How does a binder grip a surface where acids and bases sit side by side, with exposed hydrocarbon between them? Charges give up their water reluctantly, and a side chain that suits one may repel its neighbour. This is the problem that a site on SpaI, from Bacillus subtilis, poses to our nanobody.

The target: GSTMHFTDDNENDTSETMESLIDKGKLDQVVYDDQLYHLKEKVDEDKKGKVIGAIGQTFFVDGDGKRWSEEELKEPYISNNPDEIREKKPLRYGKVYSTNEDSDAKDEIIVEFNREYYRAVLIKNEKE

The starting nanobody, our first lead: QVQLQESGGGLVQAGGSLRLSCAASGRIFSIKHMGWFRKAPGKEREFVAAIRWEDGRTYYADSVKGRFAFSRDNAKNTVYLQMNSLKPEDTAVYYCVAEVIELDEYGDEVIKEYWGQGTQVTVSS

In silico complex, binder last:
């Protein structure tokens, strides 16, 4: 039989989460509106259009790539090897914008990450 | 740019007591945790005690519960470790450690950890 799957608009949905992407070290991807986007280059503020939504989450990650939950951050945790884990930095995901060229297109969006703007391109499911 | 200075170590007979101090200085936005670790020759560095700054909750390794008491002086950014009923097994270099919040160039919170240089505690049998 055919390996091709007929799709509708929901077929591009992902079960992926921001937490899982971060845990896997895929910091060049984000989940927005149940779809996966590949973060590309930083862009100037004049490339963003209107606000279309938000990811609106901040995560903390250390130098080894471990994500620290809010509950974990409440407890004292200090590395047995301070040279490997010295700092937990935020991954701050903010608002999501359309591009200033096409406010209705969802193949390309602008994502605010750590107070900078990044072009993000939809990752579409592939036909087999 | 945070510095931690330990003091109070030394040589003591088994059963005796020592009081360690650790003062934090430098530019500190806020403290999340302060604590003590120790390193004995041939052993991995191990947790001894800590305090959660926001509510003062204290934590102790099982090996020191009931013998060691952690306290702080918020006004001086200083913590103390009262060590009673000392055993030869408590012999180690004791390190003060602090987990602090600093602000980056954008005003976002970054969590950093700092370590002191250590103070030797030797418990003779």
């Amino acid at each position: 039989g055919s390996t091709m799957h007929f799709t509708d608009d929901n077929e591009n949905d992902t079960s992926e989460t921001m937490e899982s992407l971060i845990d896997k070290g895929k910091l060049d991807q984000v989940v927005y509106d149940d779809q996966l986007y590949h973060l590309k280059e930083k862009v100037d503020e004049d490339k963003k259009g209107k606000v279309i939504g938000a990811i609106g989450q901040t995560f903390f990650v250390d130098g080894d790539g471990k994500r620290w939950s809010e509950e974990e951050l409440k407890e004292p945790y200090i590395s047995n090897n301070p040279d490997e884990i010295r700092e937990k930095k935020p991954l701050r995901y903010g608002k999501v914008y359309s591009t200033n060229e096409d406010s209705d297109a969802k193949d390309e969006i602008i994502v605010e990450f750590n107070r900078e703007y990044y072009r993000a391109v939809l990752i579409k499911n592939e036909k087999e | 740019q945070v510095q931690l200075q330990e003091s109070g170590g030394g040589l003591v007979q088994a059963g005796g007591s020592l009081r360690l101090s650790c003062a934090a200085s430098g530019r500190i936005f806020s403290i999340k945790h302060m604590g003590w670790f120790r390193k004995a020759p041939g052993k991995e560095r191990e947790f001894v005690a800590a305090i959660r700054w926001e509510d003062g909750r204290t934590y102790y390794a099982d090996s020191v519960k009931g013998r060691f008491a952690f306290s702080r002086d918020n006004a001086k950014n200083t913590v103390y470790l009262q060590m009673n009923s000392l055993k030869p097994e408590d012999t180690a270099v004791y390190y003060c450690v602090a987990e602090v919040i600093e602000l980056d160039e954008y005003g976002d919170e970054v969590i950093k950890e700092y370590w002191g240089q250590g103070t030797q505690v030797t418990v003779s049998s």

Every structure and binding outcome here comes from computation, not measurement.

Problem 1. In the binder's first recognition loop, CDR1, K32 and H33 hydrogen-bond to the backbone of target L73 and K74, respectively. CDR3's I101 has no steady partner. How does K32L/H33Y/I101V stack up against the current lead?

Solution. Far behind, by prediction. No reliable complex emerges, so contacts cannot tell us why.

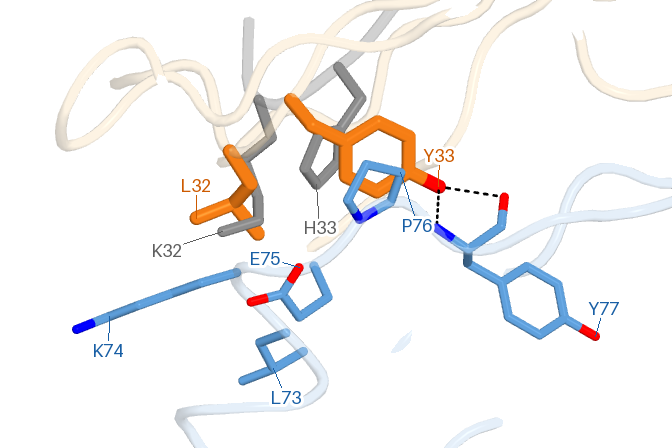
H33Y and K32L near target L73 to Y77, with old side chains gray, new ones orange and target residues blue. Throughout, dashed lines are the polar contacts of just the one model drawn; only those that persist from model to model count as bonds in the text.

Problem 2. Binder H33 also lies against target E75 and P76. In CDR3, E109 grazes target F60 and P90, and V110 meets target E87. Would H33Y/E109R/V110M be worth keeping?

Solution. No, predicted binding declines, and the binder's placement is uncertain.

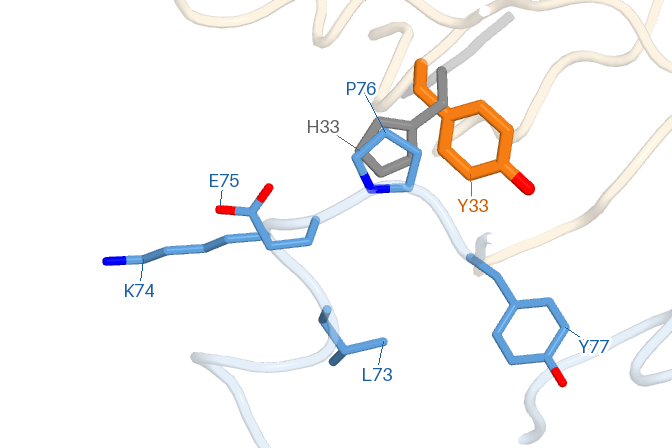
H33Y beside target L73 to Y77.

Problem 3. Now pair that histidine edit with one at CDR3's E102, which lacks a steady contact. Does H33Y/E102Q hold on more tightly?

Solution. Seemingly not; its modelled grip loosens, with no dependable pose. Tyrosine's bulk is a recurring suspect, though never tested alone.

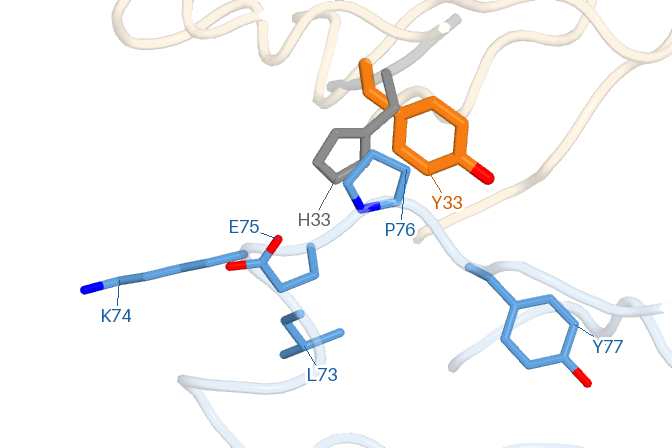
H33Y against the target stretch from L73 to Y77.

Problem 4. Suppose binder H33, on target K74 to P76, shrinks, while V110, on target E87, turns acidic. What happens to binding in H33T/V110D?

Solution. It is predicted to fall, leaving the geometry unresolved. Perhaps histidine fits better than either replacement, or aspartate repels the target's glutamate.

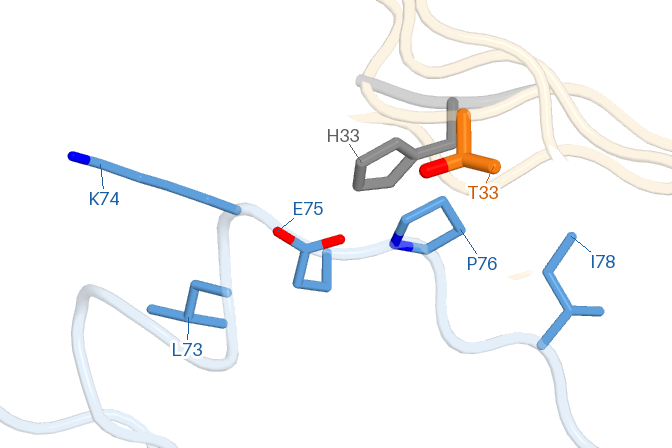
H33T near target L73 to P76 and I78.

Problem 5. CDR2's Y59 hydrogen-bonds to target E75. Beside binder V110, I111 rests on target F60 and K88, pairing backbones with the latter. Does Y59K/V110Y/I111D make a weaker binder?

Solution. Yes, much weaker in the prediction, and without a trustworthy pose. Putting charges into two packing positions plausibly costs too much.

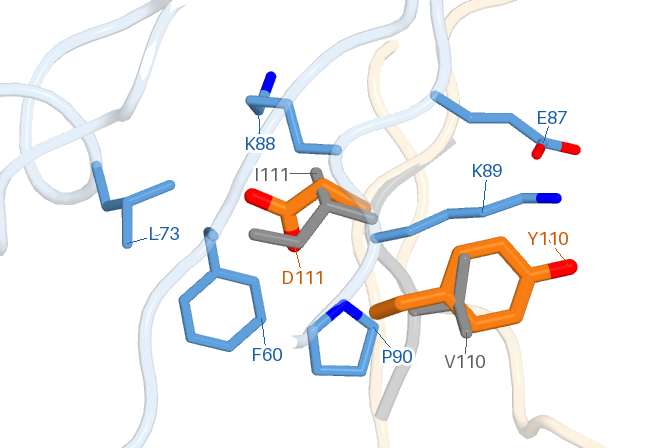
I111D and V110Y among target F60, L73 and E87 to P90.

Problem 6. CDR3's D108 forms salt bridges with target R92 and R115, while its neighbour E109 brushes target F60 and P90. How does D108N/E109L compare with the current lead?

Solution. It is predicted to trail. Asparagine touches target N114 instead, and leucine still only brushes the surface. The lost charge pairing probably matters.

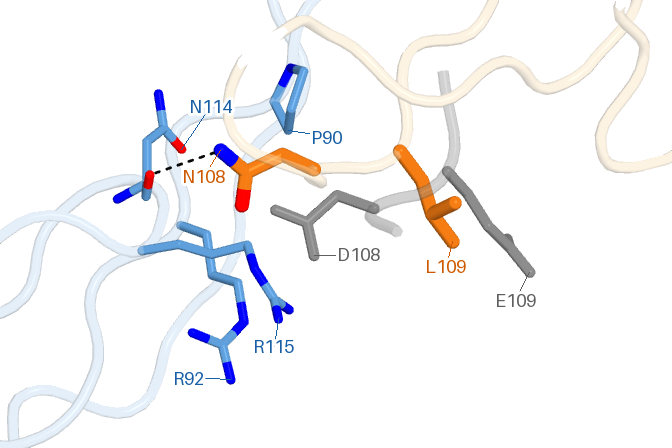
D108N and E109L with target P90, R92, N114 and R115.

Problem 7. Binder K32 bonds to target L73's backbone, CDR2's E54 has no steady partner, and CDR3's E113 pairs backbones with target R86. Is K32L/E54D/E113N worth adopting?

Solution. Yes, predicted binding improves greatly, and this becomes the current lead. The binder shifts: L32 meets target L73, D54 forms a salt bridge with target K74, and N113 rests on target I85. Binder R52 gains a bridge to target E71, although it and H33 lose their bonds to target K74's backbone. New hydrophobic contact and charge pairing may both contribute.

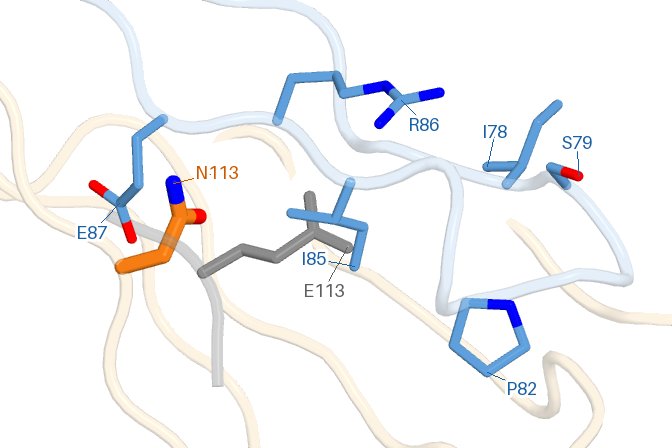
E113N among target I78, S79, P82 and I85 to E87.

Problem 8. CDR1's S30 makes no lasting contact, and binder N113 sits on target I85. Does S30R/N113E grip more tightly?

Solution. Seemingly not; its computed grip loosens sharply. Arginine finds no partner and glutamate still touches target I85, so the contacts leave this unexplained.

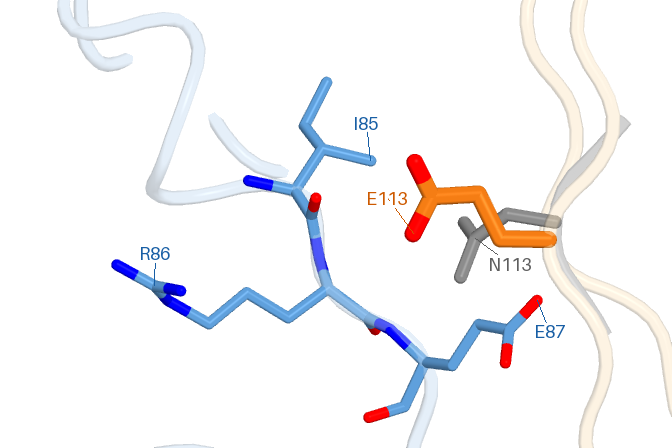
N113E beside target I85, R86 and E87.

Problem 9. Binder Y59 bonds to target E75 and covers P76 and I78, while binder D108 bridges target R92 and R115. What does Y59V/D108N do to binding?

Solution. Predicted binding drops steeply. Valine touches target Y77, and asparagine bonds to target N114's backbone, apparently poor exchanges for an aromatic ring and two salt bridges.

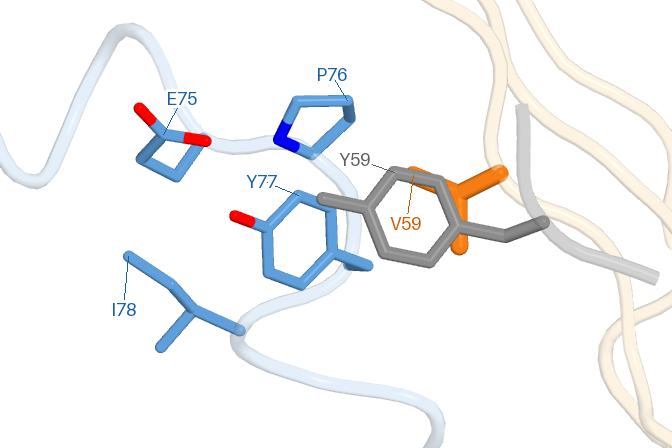
Y59V over target E75 to I78.

Problem 10. Binder L32 touches target L73. CDR3's Y106 lies on target R115 and bonds to it through the backbone, near binder D108's bridges. Does L32N/Y106I/D108E weaken binding?

Solution. Yes, severely, as modelled. No convincing pose emerges, so the cause is unclear, but preserving charge evidently does not suffice.

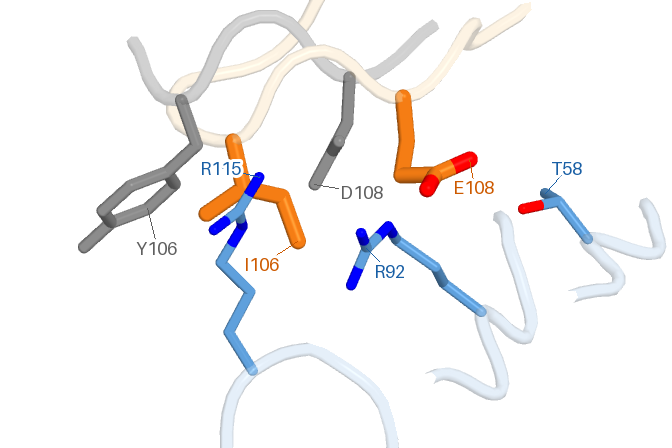
D108E and Y106I, laid onto the earlier pose, near target T58, R92 and R115.

Problem 11. Binder L32 and D54 engage target L73 and K74, while CDR1's F29 has no steady partner. Where does F29S/L32K/D54S stand against the current lead?

Solution. Far behind in predicted binding, with its placement unresolved. Removing an acid and adding a base near target K74 may be responsible.

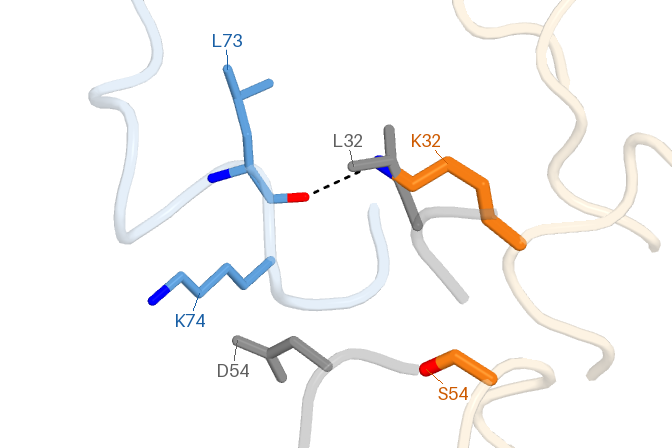
L32K and D54S beside target L73 and K74.

Problem 12. Binder Y59 covers target P76 and I78, and binder Y106 leans on target R115. Would Y59G/Y106M be worth keeping?

Solution. No, computed binding declines greatly, and no pose is secure. Glycine leaves no side chain for packing, and methionine may replace a flat ring poorly.

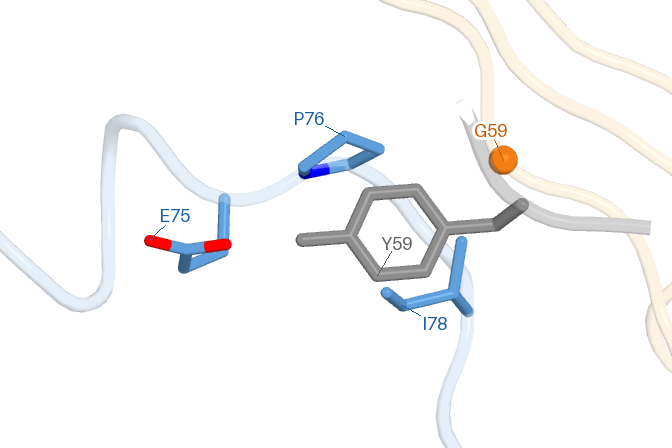
Y59G at target E75, P76 and I78.

Problem 13. CDR2's D54 and R57 pair with target K74 and E75, respectively, while binder Y106 meets target R115. Does D54T/R57Y/Y106S hold on more firmly?

Solution. Seemingly not; its predicted hold is far looser. The binder shifts, and none of the replacements keeps a steady contact. Losing three attachments together probably explains it.

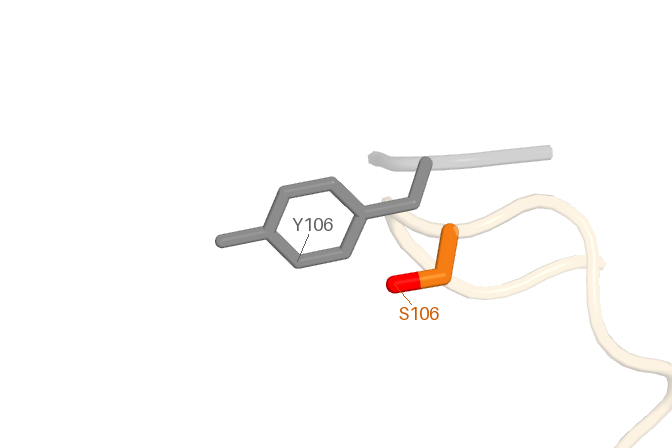
Y106S, with the old binder laid onto the new pose and no target residue close enough to draw.

Problem 14. In CDR3, V97 has no steady partner and E109 just grazes target F60. What happens to binding in V97I/E109R?

Solution. It is predicted to rise, and both edits join the current lead. Isoleucine reaches target I85. Arginine lies against target F60, bridges to target E70 and bonds through its backbone to target R92. Extra reach and complementary charge plausibly help. E109R also appears in the unsuccessful second trial, so its company seems to matter.

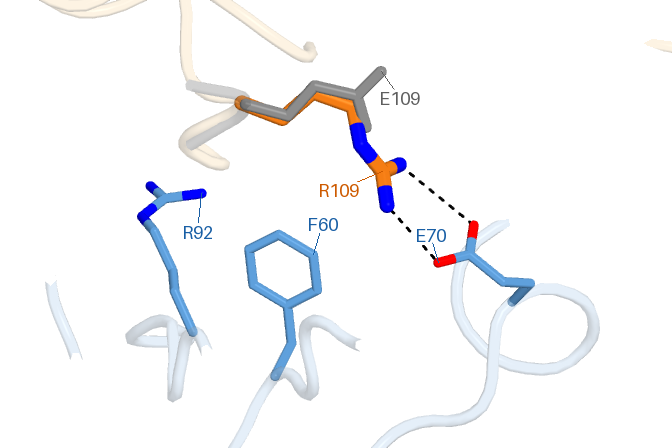
E109R with target F60, E70 and R92.

Problem 15. CDR3's E99 hydrogen-bonds to target Y77 and pairs with target K88. Binder Y106 and D108 both engage target R115. Does E99G/Y106D/D108E make a weaker binder?

Solution. Yes, by prediction. Binder D106 gains a bridge to target R115, but E108 bridges only target R92, and glycine has no steady contact. The losses seem to outweigh the gain.

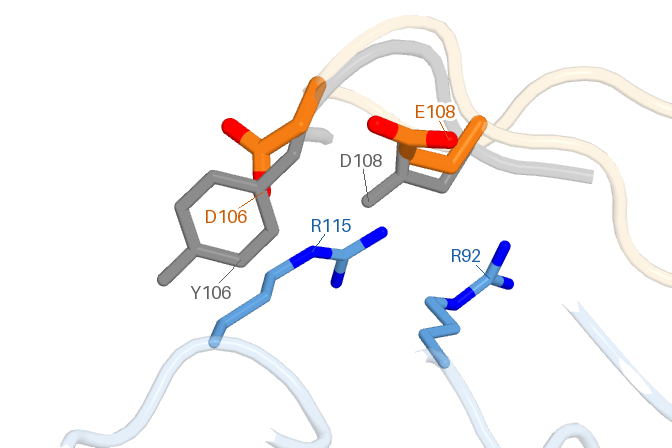
D108E and Y106D beside target R92 and R115.

Problem 16. CDR3's D104 and D108 both pair with target R92. How does D104N/D108F fare against the current lead?

Solution. It is computed to fall far behind, without a reliable pose. Removing both acids probably deprives the target's arginines of their countercharges.

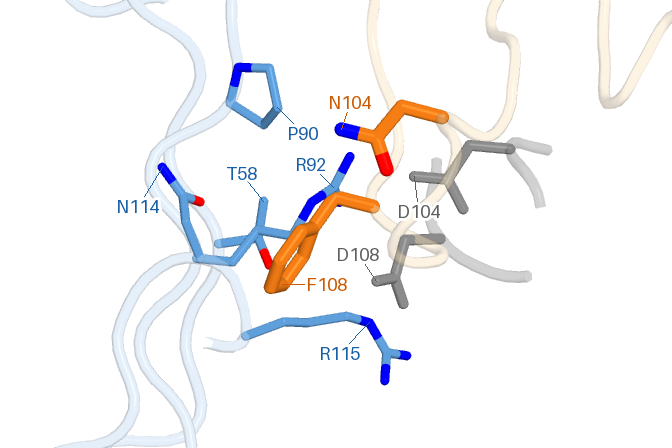
D108F and D104N, laid onto the earlier pose, near target T58, P90, R92, N114 and R115.

Problem 17. CDR2's R52 bridges target E71 and E75, and binder E99 pairs with target K88. Is R52S/E99F worth adopting?

Solution. No, predicted binding declines sharply. Serine bonds to target K74's backbone, and phenylalanine meets target Y77 and I85. These contacts apparently cannot repay the lost salt bridges.

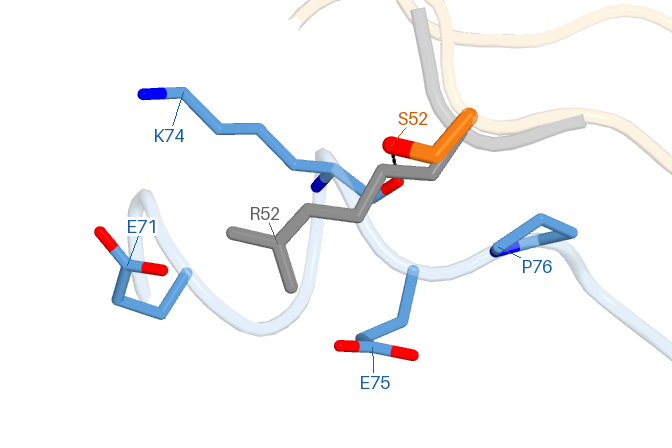
R52S among target E71, K74, E75 and P76.

Problem 18. Binder L32 rests on target L73, R52 pairs with target E71 and E75, and D54 with target K74. Does L32Y/R52D/D54E hold on more tightly?

Solution. Seemingly not; its modelled grip is far weaker and its placement uncertain. An aspartate facing two target glutamates suggests repulsion.

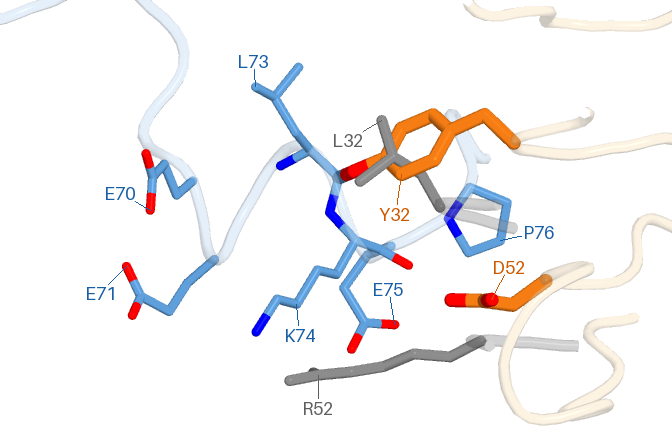
R52D and L32Y near target E70, E71 and L73 to P76.

The best design therefore carries K32L/E54D/V97I/E109R/E113N. It is predicted to bind far better than the start, through a confidently modelled interface.

Its sequence: QVQLQESGGGLVQAGGSLRLSCAASGRIFSILHMGWFRKAPGKEREFVAAIRWDDGRTYYADSVKGRFAFSRDNAKNTVYLQMNSLKPEDTAVYYCIAEVIELDEYGDRVIKNYWGQGTQVTVSS

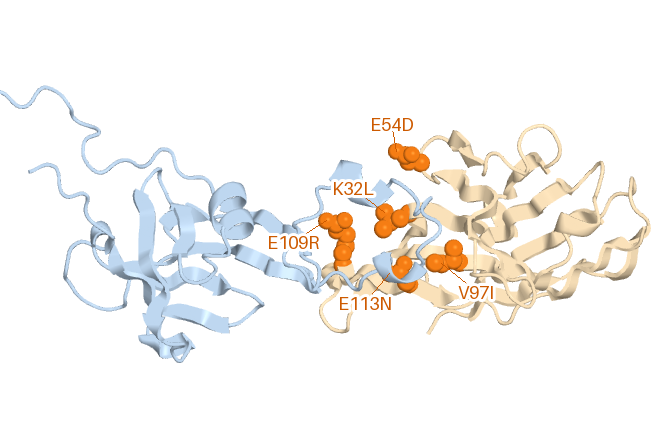
The final complex, with SpaI pale blue, the binder pale orange and side chains that differ from the start as orange spheres.

So what does SpaI want? Every trial combines edits, so individual preferences are inferences. The predictions favor charges matched locally: binder acids at 54 for target K74, at 99 for target K88, and at 104 and 108 for the target's R92 and R115 patch. They also favor binder arginines at 52 for target E71 and E75, and at 109 for target E70.

Between these charges, they favor fitted packing: binder L32 on target L73, I111 on target F60 and L73, and I97 and neutral N113 on target I85. Rings appear to suit binder H33 and Y59 along the target loop around P76, and binder Y106 against target R115. The predictions discourage resizing H33, stripping those tyrosines, charging the packing positions, or neutralizing or reversing the paired charges.